Mutations in a minibinder against a Flavobacterium DUF3892 domain-containing protein

Target, the DUF3892 domain-containing protein: MRTTHQIRFVKKTNQTKCNEKISHIGGINPDGSTWEISQQEAIKGMESGKWMFYLNCNEEFSRVLVAVSPDAEKYLKTELDYLDLSLLLLLPDYPYEVKLG

Starting binder: MEEVPRKLLAKARRAKAEGMDLRPYRRRLALHLAIVRDDPVFTPEQRRRGLEILEETRRVLYGN

Predicted structure:
């Protein structure tokens, strides 16, 4: 059964290629703990049908997609990445407050 | 985090200078504001810096 997860933070690199800018994605479990996986692991899980990821944009959800770079490398983007601007890169590297309730 | 707002500002300035349709940039600004303004995952400093850039972007896209 596919599970769905909200991305709340994204660890970045200093690389310039679109497929190399993200090292890890992560989120916050209901109990306040965090999960974190590499971009490659996320892509593998999405392509095997195990996971789906999304962002919450003011009560609108944007689904995360697997895209292909000009160099034929896979990477993550969202449905709302128009103007060649990544919404995933807007998220912080770590959540400032991990809400426990 | 500041890189994406800075890229939007640069694109907005170029689009305005070239006389392009600004509506897609205004919509993108609204999305950035929706994420940055209230999400507790941002530190106060990250939020402040992001909002400074996004406020300047708003002046470019709506001002003259």
């Amino acid at each position: 059964m596919r599970t769905t997860h909200q991305i709340r933070f994204v660890k970045k690199t200093n690389q310039t290629k679109c497929n190399e800018k993200i090292s890890h994605i992560g989120g916050i479990n209901p109990d306040g703990s965090t999960w974190e996986i590499s971009q490659q692991e996320a892509i593998k899980g999405m392509e095997s049908g195990k996971w789906m990821f999304y962002l919450n944009c003011n009560e609108e959800f944007s689904r995360v997609l697997v895209a292909v770079s000009p160099d034929a490398e896979k990477y993550l983007k969202t449905e709302l990445d128009y103007l060649d601007l990544s919404l995933l890169l807007l998220l912080p590297d770590y959540p400032y407050e991990v809400k426990l309730g | 985090m500041e890189e994406v707002p800075r890229k939007l500002l640069a694109k907005a300035r170029r689009a305005k200078a070239e006389g392009m349709d600004l509506r897609p940039y205004r919509r993108r600004l609204a999305l950035h504001l929706a994420i940055v303004r209230d999400d507790p995952v941002f530190t106060p400093e990250q939020r402040r810096r992001g909002l400074e850039i996004l406020e300047e972007t708003r002046r470019v896209l709506y001002g003259n």

All structures and effects described here are predictions from a structural model, and none has been verified by measurement.

The first trial made R28H in the binder's second helix, and predicted binding improved. The arginine had hydrogen-bonded to the backbone of target L80 and L85 and lain against Y82, L83, L85 and L87. Histidine kept the L85 bond and packed against target D81, Y82, L85 and L87, while binder K7 and K11 gained salt bridges to target D84. A compact ring may have let this target loop settle better against the binder. The variant became the parent sequence, the basis for further mutations and comparisons.

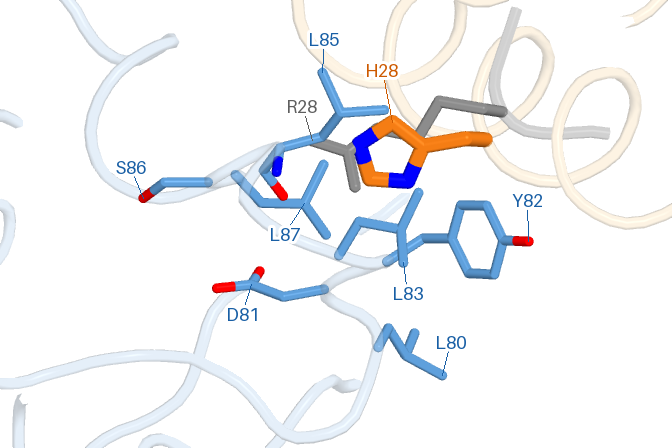
R28H beside target L80, Y82, L85 and L87, with the old side chain gray, the new one orange and target residues blue. Here and below, any dashes link polar atoms that lie close in one sampled model; a bond that most other predictions lack is treated as absent in the text.

With H32I/D39W, the modelled complex seemed far more loosely bound. H32, in the second helix, had rested on target L90, and D39, in the following loop, had formed a salt bridge with target R8. Tryptophan cannot supply that charge pairing, but the variant had no reliable placement on the target, so neither mutation could be singled out.

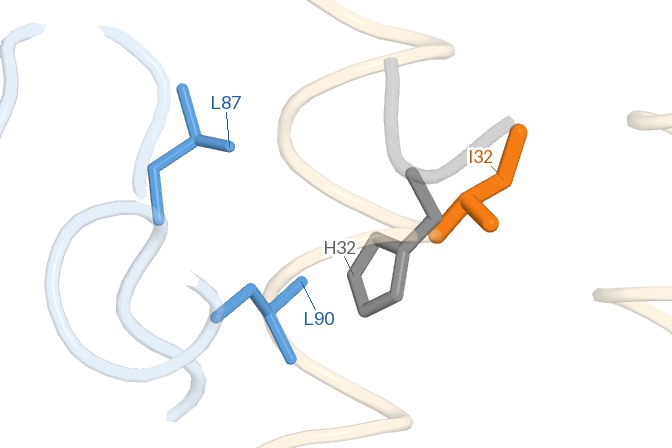
H32I with target L87 and L90.

Relative to the parent sequence, M1V/Q46W was predicted to strongly disfavor complex formation. The binder's N-terminal methionine had lain on target L90, and Q46, in the third helix, had only grazed target P92. Again the model found no convincing arrangement, and these modest contacts do not explain so large a loss.

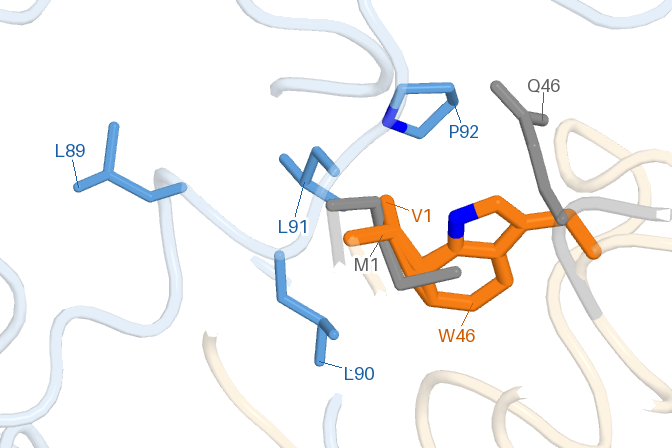
M1V and Q46W with target L89, L90, L91 and P92.

The L31I variant was expected to bind about as well as the parent sequence. In the second helix, isoleucine met the same target residues as leucine, namely C57, L80 and L87, though neighboring binder residues lost a little packing. This hydrophobic patch apparently accepted either branching pattern. The parent kept its leucine.

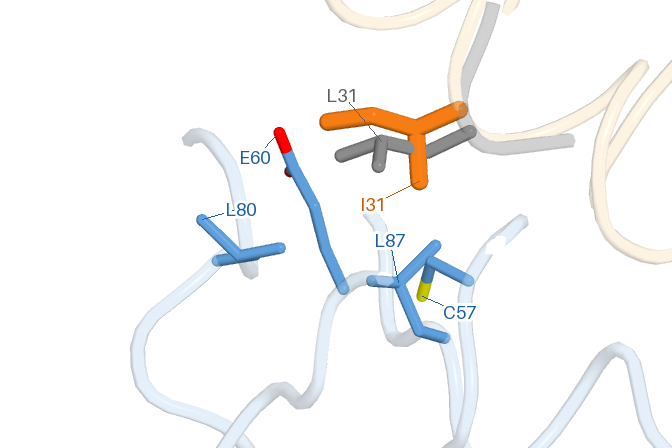
L31I with target C57, L80 and L87.

Under I35T/D39E, predicted binding was much worse. I35, a turn along from L31, had covered target C57, L87 and L90, whereas threonine reached only L90. Glutamate preserved the salt bridge to target R8. The smaller, more polar residue on a hydrophobic surface was thus the likelier culprit, although this trial did not separate the two mutations.

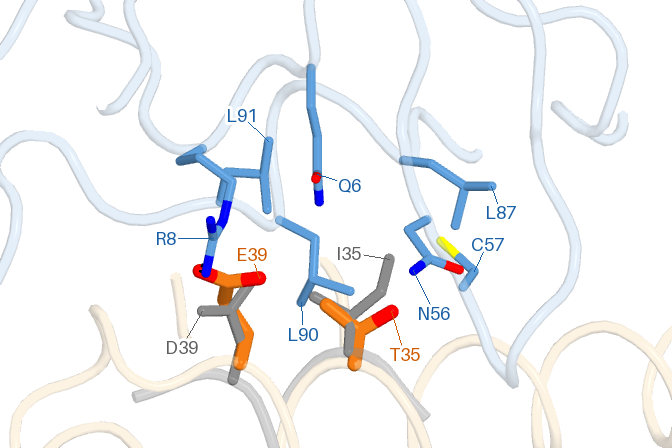
I35T and D39E with target R8, C57, L87 and L90.

With L31H/I35A, the complex seemed far less tightly bound, and the model could not dock the binder with confidence. Together, the original side chains had covered target C57, L80, L87 and L90. Making one polar while truncating the other probably removed too much of the second helix's hydrophobic face.

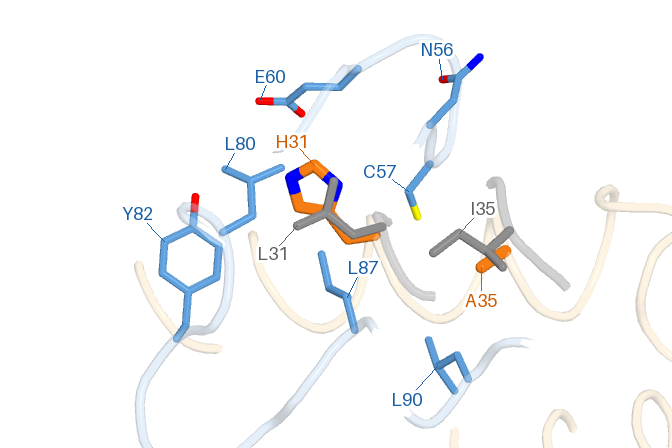
L31H and I35A with target C57, L80, L87 and L90.

Compared with the parent sequence, V4A in the first helix favored complex formation in the model. Valine had touched target L89 and L90, and alanine touched only L90. Binder Y25 gained packing on target L85, while binder L8 and K11 lost theirs. The contacts give no clear reason for the gain, though alanine suits a helix better than valine and may have allowed an easier fit. V4A was carried forward.

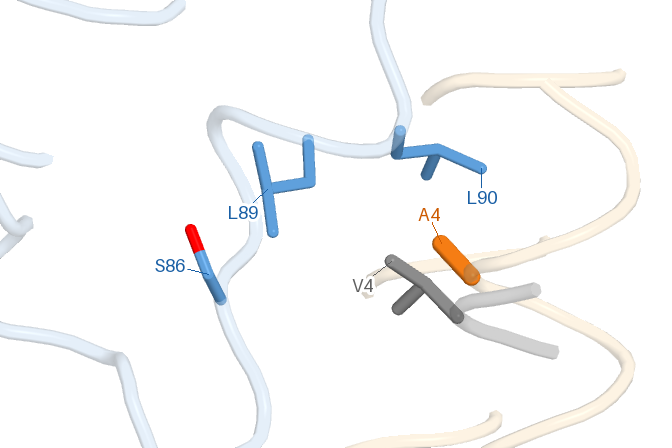
V4A with target L89 and L90.

The V41W variant was predicted to bind far less tightly than the parent sequence. V41, in the loop after the second helix, had sat against target R8, P92 and P95, with a main-chain hydrogen bond to Y96. Tryptophan traded all of these for target F9 and I28. Binder D39 also lost its salt bridge, and binder F42 came away from target L90 and L91, suggesting that the bulky ring had displaced the loop.

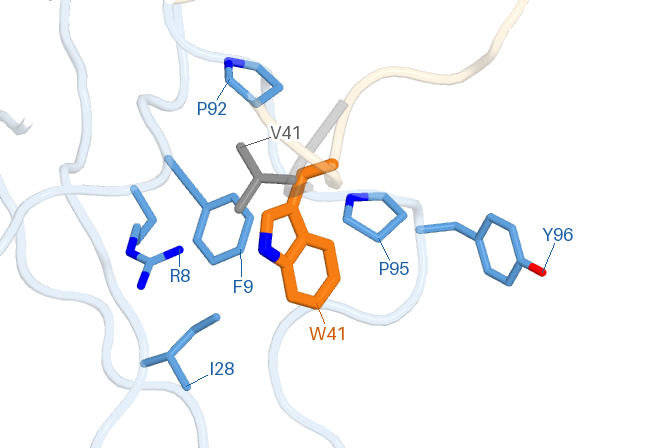
V41W with target R8, F9, I28, P92 and Y96.

Under H32A/V41L, predicted binding was better. Alanine still rested on target L90, as histidine had. Leucine retained target R8, P92 and a hydrogen bond to Y96, and exchanged P95 for I28 and Y94. Binder I35 and D39 also gained packing on target L91 and P92, respectively. Leucine plausibly reached deeper without the disruption seen with tryptophan, but the gain belongs to the pair, and both mutations entered the parent sequence.

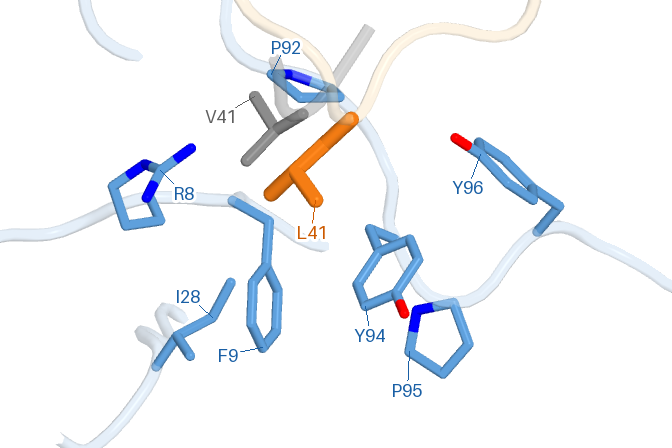
V41L with target R8, I28, P92, Y94 and Y96.

With L31A, the modelled complex seemed much more loosely bound. Alanine still touched target C57 and L87 but no longer reached L80, and the salt bridges from binder E3 to target K21 and binder D39 to target R8 disappeared. Since isoleucine had been tolerated, the position seemed to need hydrophobic bulk more than one exact shape.

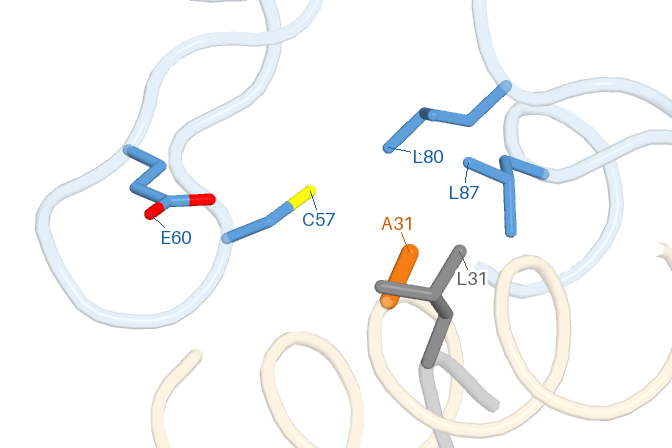
L31A with target C57, L80 and L87.

Relative to the parent sequence, A4V/I35L was computed to disfavor complex formation sharply. Valine met target L89 and L90, as alanine did in this parent. Leucine kept target C57 and L90 but swapped L91 for L87, and binder A32 and D39 lost packing. Position 35 may be sensitive to shape, but the simultaneous reversal of a helpful mutation at position 4 clouds that reading.

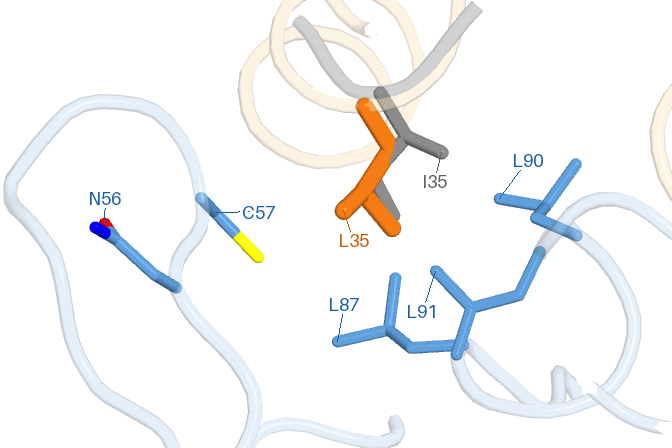
I35L with target C57, L87, L90 and L91.

The P5A/A32E variant was expected to bind much less tightly than the parent sequence. P5, in the first helix, had packed on target L90, which alanine scarcely reached. Glutamate at 32 still met L90, but brought a charge to a hydrophobic surface without gaining a salt bridge to the target. Either change could have been costly.

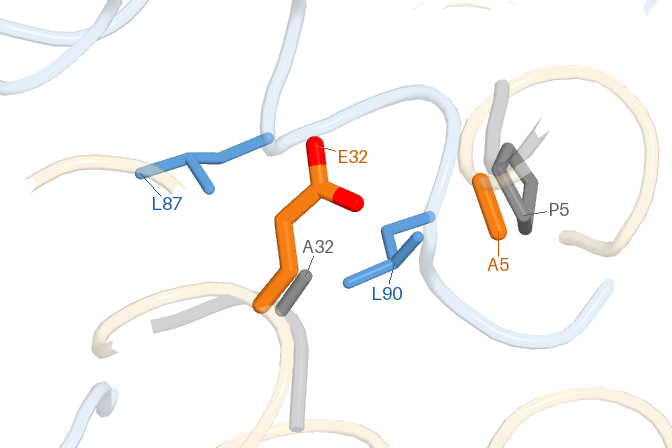
P5A and A32E with target L87 and L90.

Under M1L/F42H, predicted binding fell steeply. M1 had by now only brushed target K12, and leucine found no lasting contact. F42, in the binder's loop, had packed on target L91 and P92. Histidine kept P92 and hydrogen-bonded to the backbone of target L90, but lost L91. That bond was probably a poor exchange for hydrophobic packing, though F42H was not tested alone.

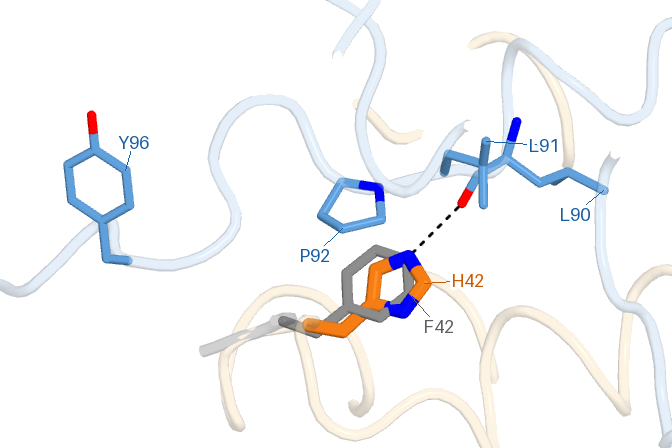
F42H with target L90, L91 and P92.

With A4V/L41V, which restored two starting residues, the complex seemed more loosely bound in the model. V4 touched the same target leucines as alanine, while V41 gave up target I28 and Y94 and returned to P95. Binder E3 lost its salt bridge to target K21. This agreed with the earlier gains, without showing how much leucine at 41 contributed by itself.

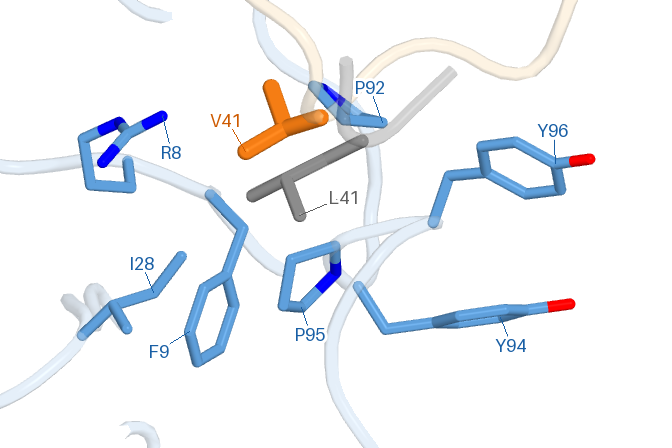
L41V with target I28, P92, Y94 and P95.

Against the parent sequence, Q46Y was predicted to strongly disfavor complex formation. Glutamine had packed against target Y96, but tyrosine made no persistent contact, and binder F42 lost its hold on target L91. The larger, stiffer side chain may have fitted poorly where the third helix adjoins the binding loop.

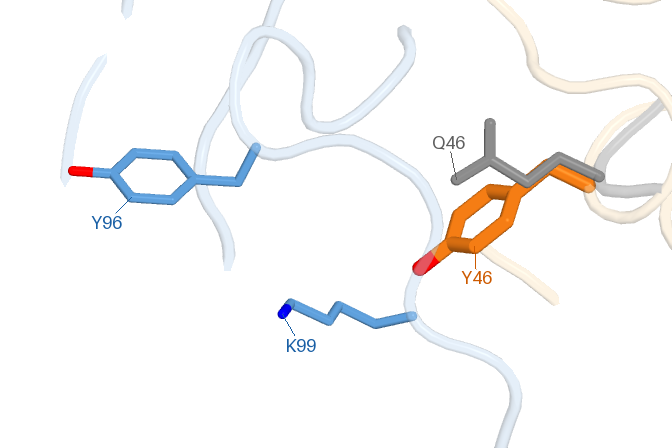
Q46Y with target Y96 and K99.

The D39E variant was expected to bind about as tightly as the parent sequence and was not kept. Glutamate preserved both the salt bridge to target R8 and the packing on P92, so an acid of either length appeared to serve. This also pointed to I35T as the cause of the earlier I35T/D39E loss, although the parent had since changed.

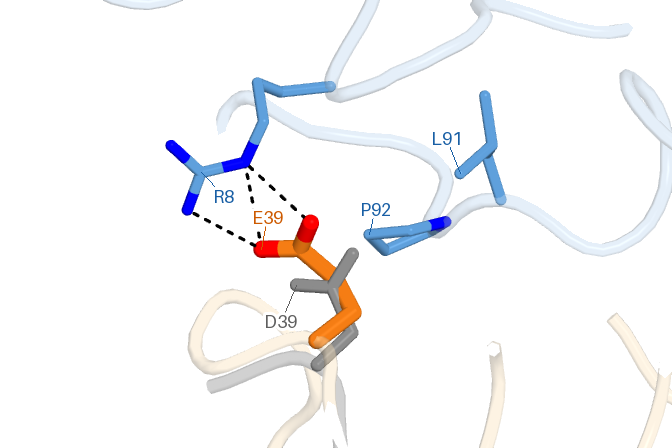
D39E with target R8 and P92.

Under L8A/L41N, predicted binding was far worse. In the first helix, alanine packed on target L85, which leucine had only skimmed. Asparagine at 41 kept target P92 and hydrogen-bonded to the R8 backbone, but lost I28, Y94 and the bond to Y96. Binder K11 also lost its salt bridge to target D84. A polar residue in the largely hydrophobic site at 41 was the more obvious liability, though L8A may have contributed.

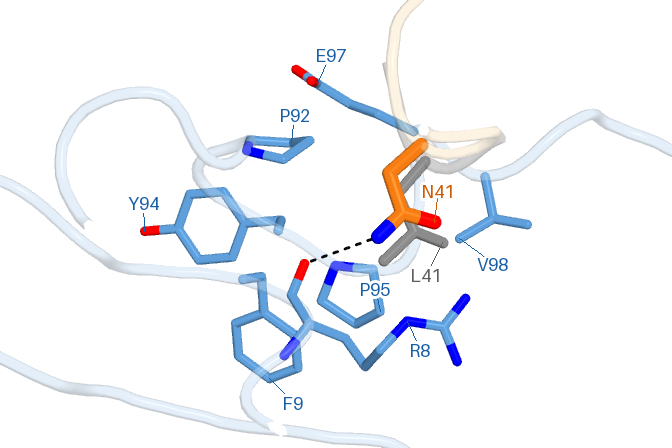
L41N with target R8, P92 and Y94.

The best design overall carried V4A, R28H, H32A and V41L. It had a confidently modelled interface and was predicted to bind far better than the starting binder.

Final binder: MEEAPRKLLAKARRAKAEGMDLRPYRRHLALALAIVRDDPLFTPEQRRRGLEILEETRRVLYGN

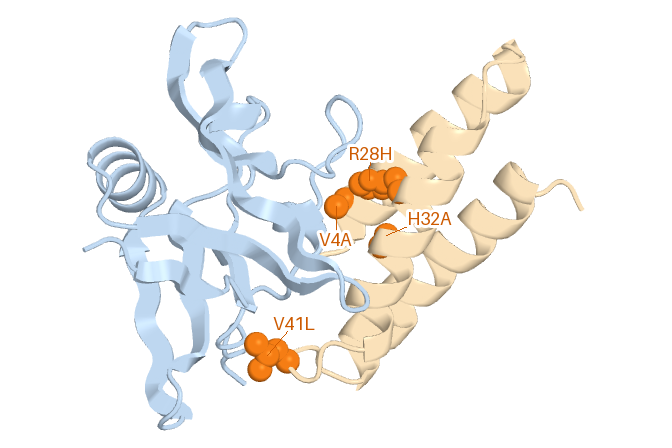
The final complex, with the target pale blue, the binder pale orange and the side chains that differ from the start as orange spheres.

For this target, the predictions favor a hydrophobic face on the binder's second helix, laid across target C57, L80, L87, L90 and L91. That means leucine or isoleucine at binder position 31 and, on less direct evidence, isoleucine at 35. Compact residues suit the surrounding positions: histidine at 28 against target L85 and L87, and alanine at 4 against L89 and L90. The best design also had P5 and A32 on target L90, though neither was varied alone.

In the binder's loop, the predictions favor a medium-sized aliphatic residue at 41, reaching toward target I28, P92 and Y94 while its backbone bonds to Y96. Beside it, they support phenylalanine at 42 on target L91 and P92, either acid at 39 opposite target R8, and glutamine at 46 against target Y96. Salt bridges from binder E3 to target K21, K7 and K11 to target D84, and R27 to target E60 completed the modelled interface, but those residues were never mutated.

The clearest things to avoid, by these predictions, are alanine at 31, tryptophan at 41 and tyrosine at 46. Polar or charged replacements at 31, 32, 35, 41 and 42 also look unfavorable, with the caution that each was tried alongside a second mutation.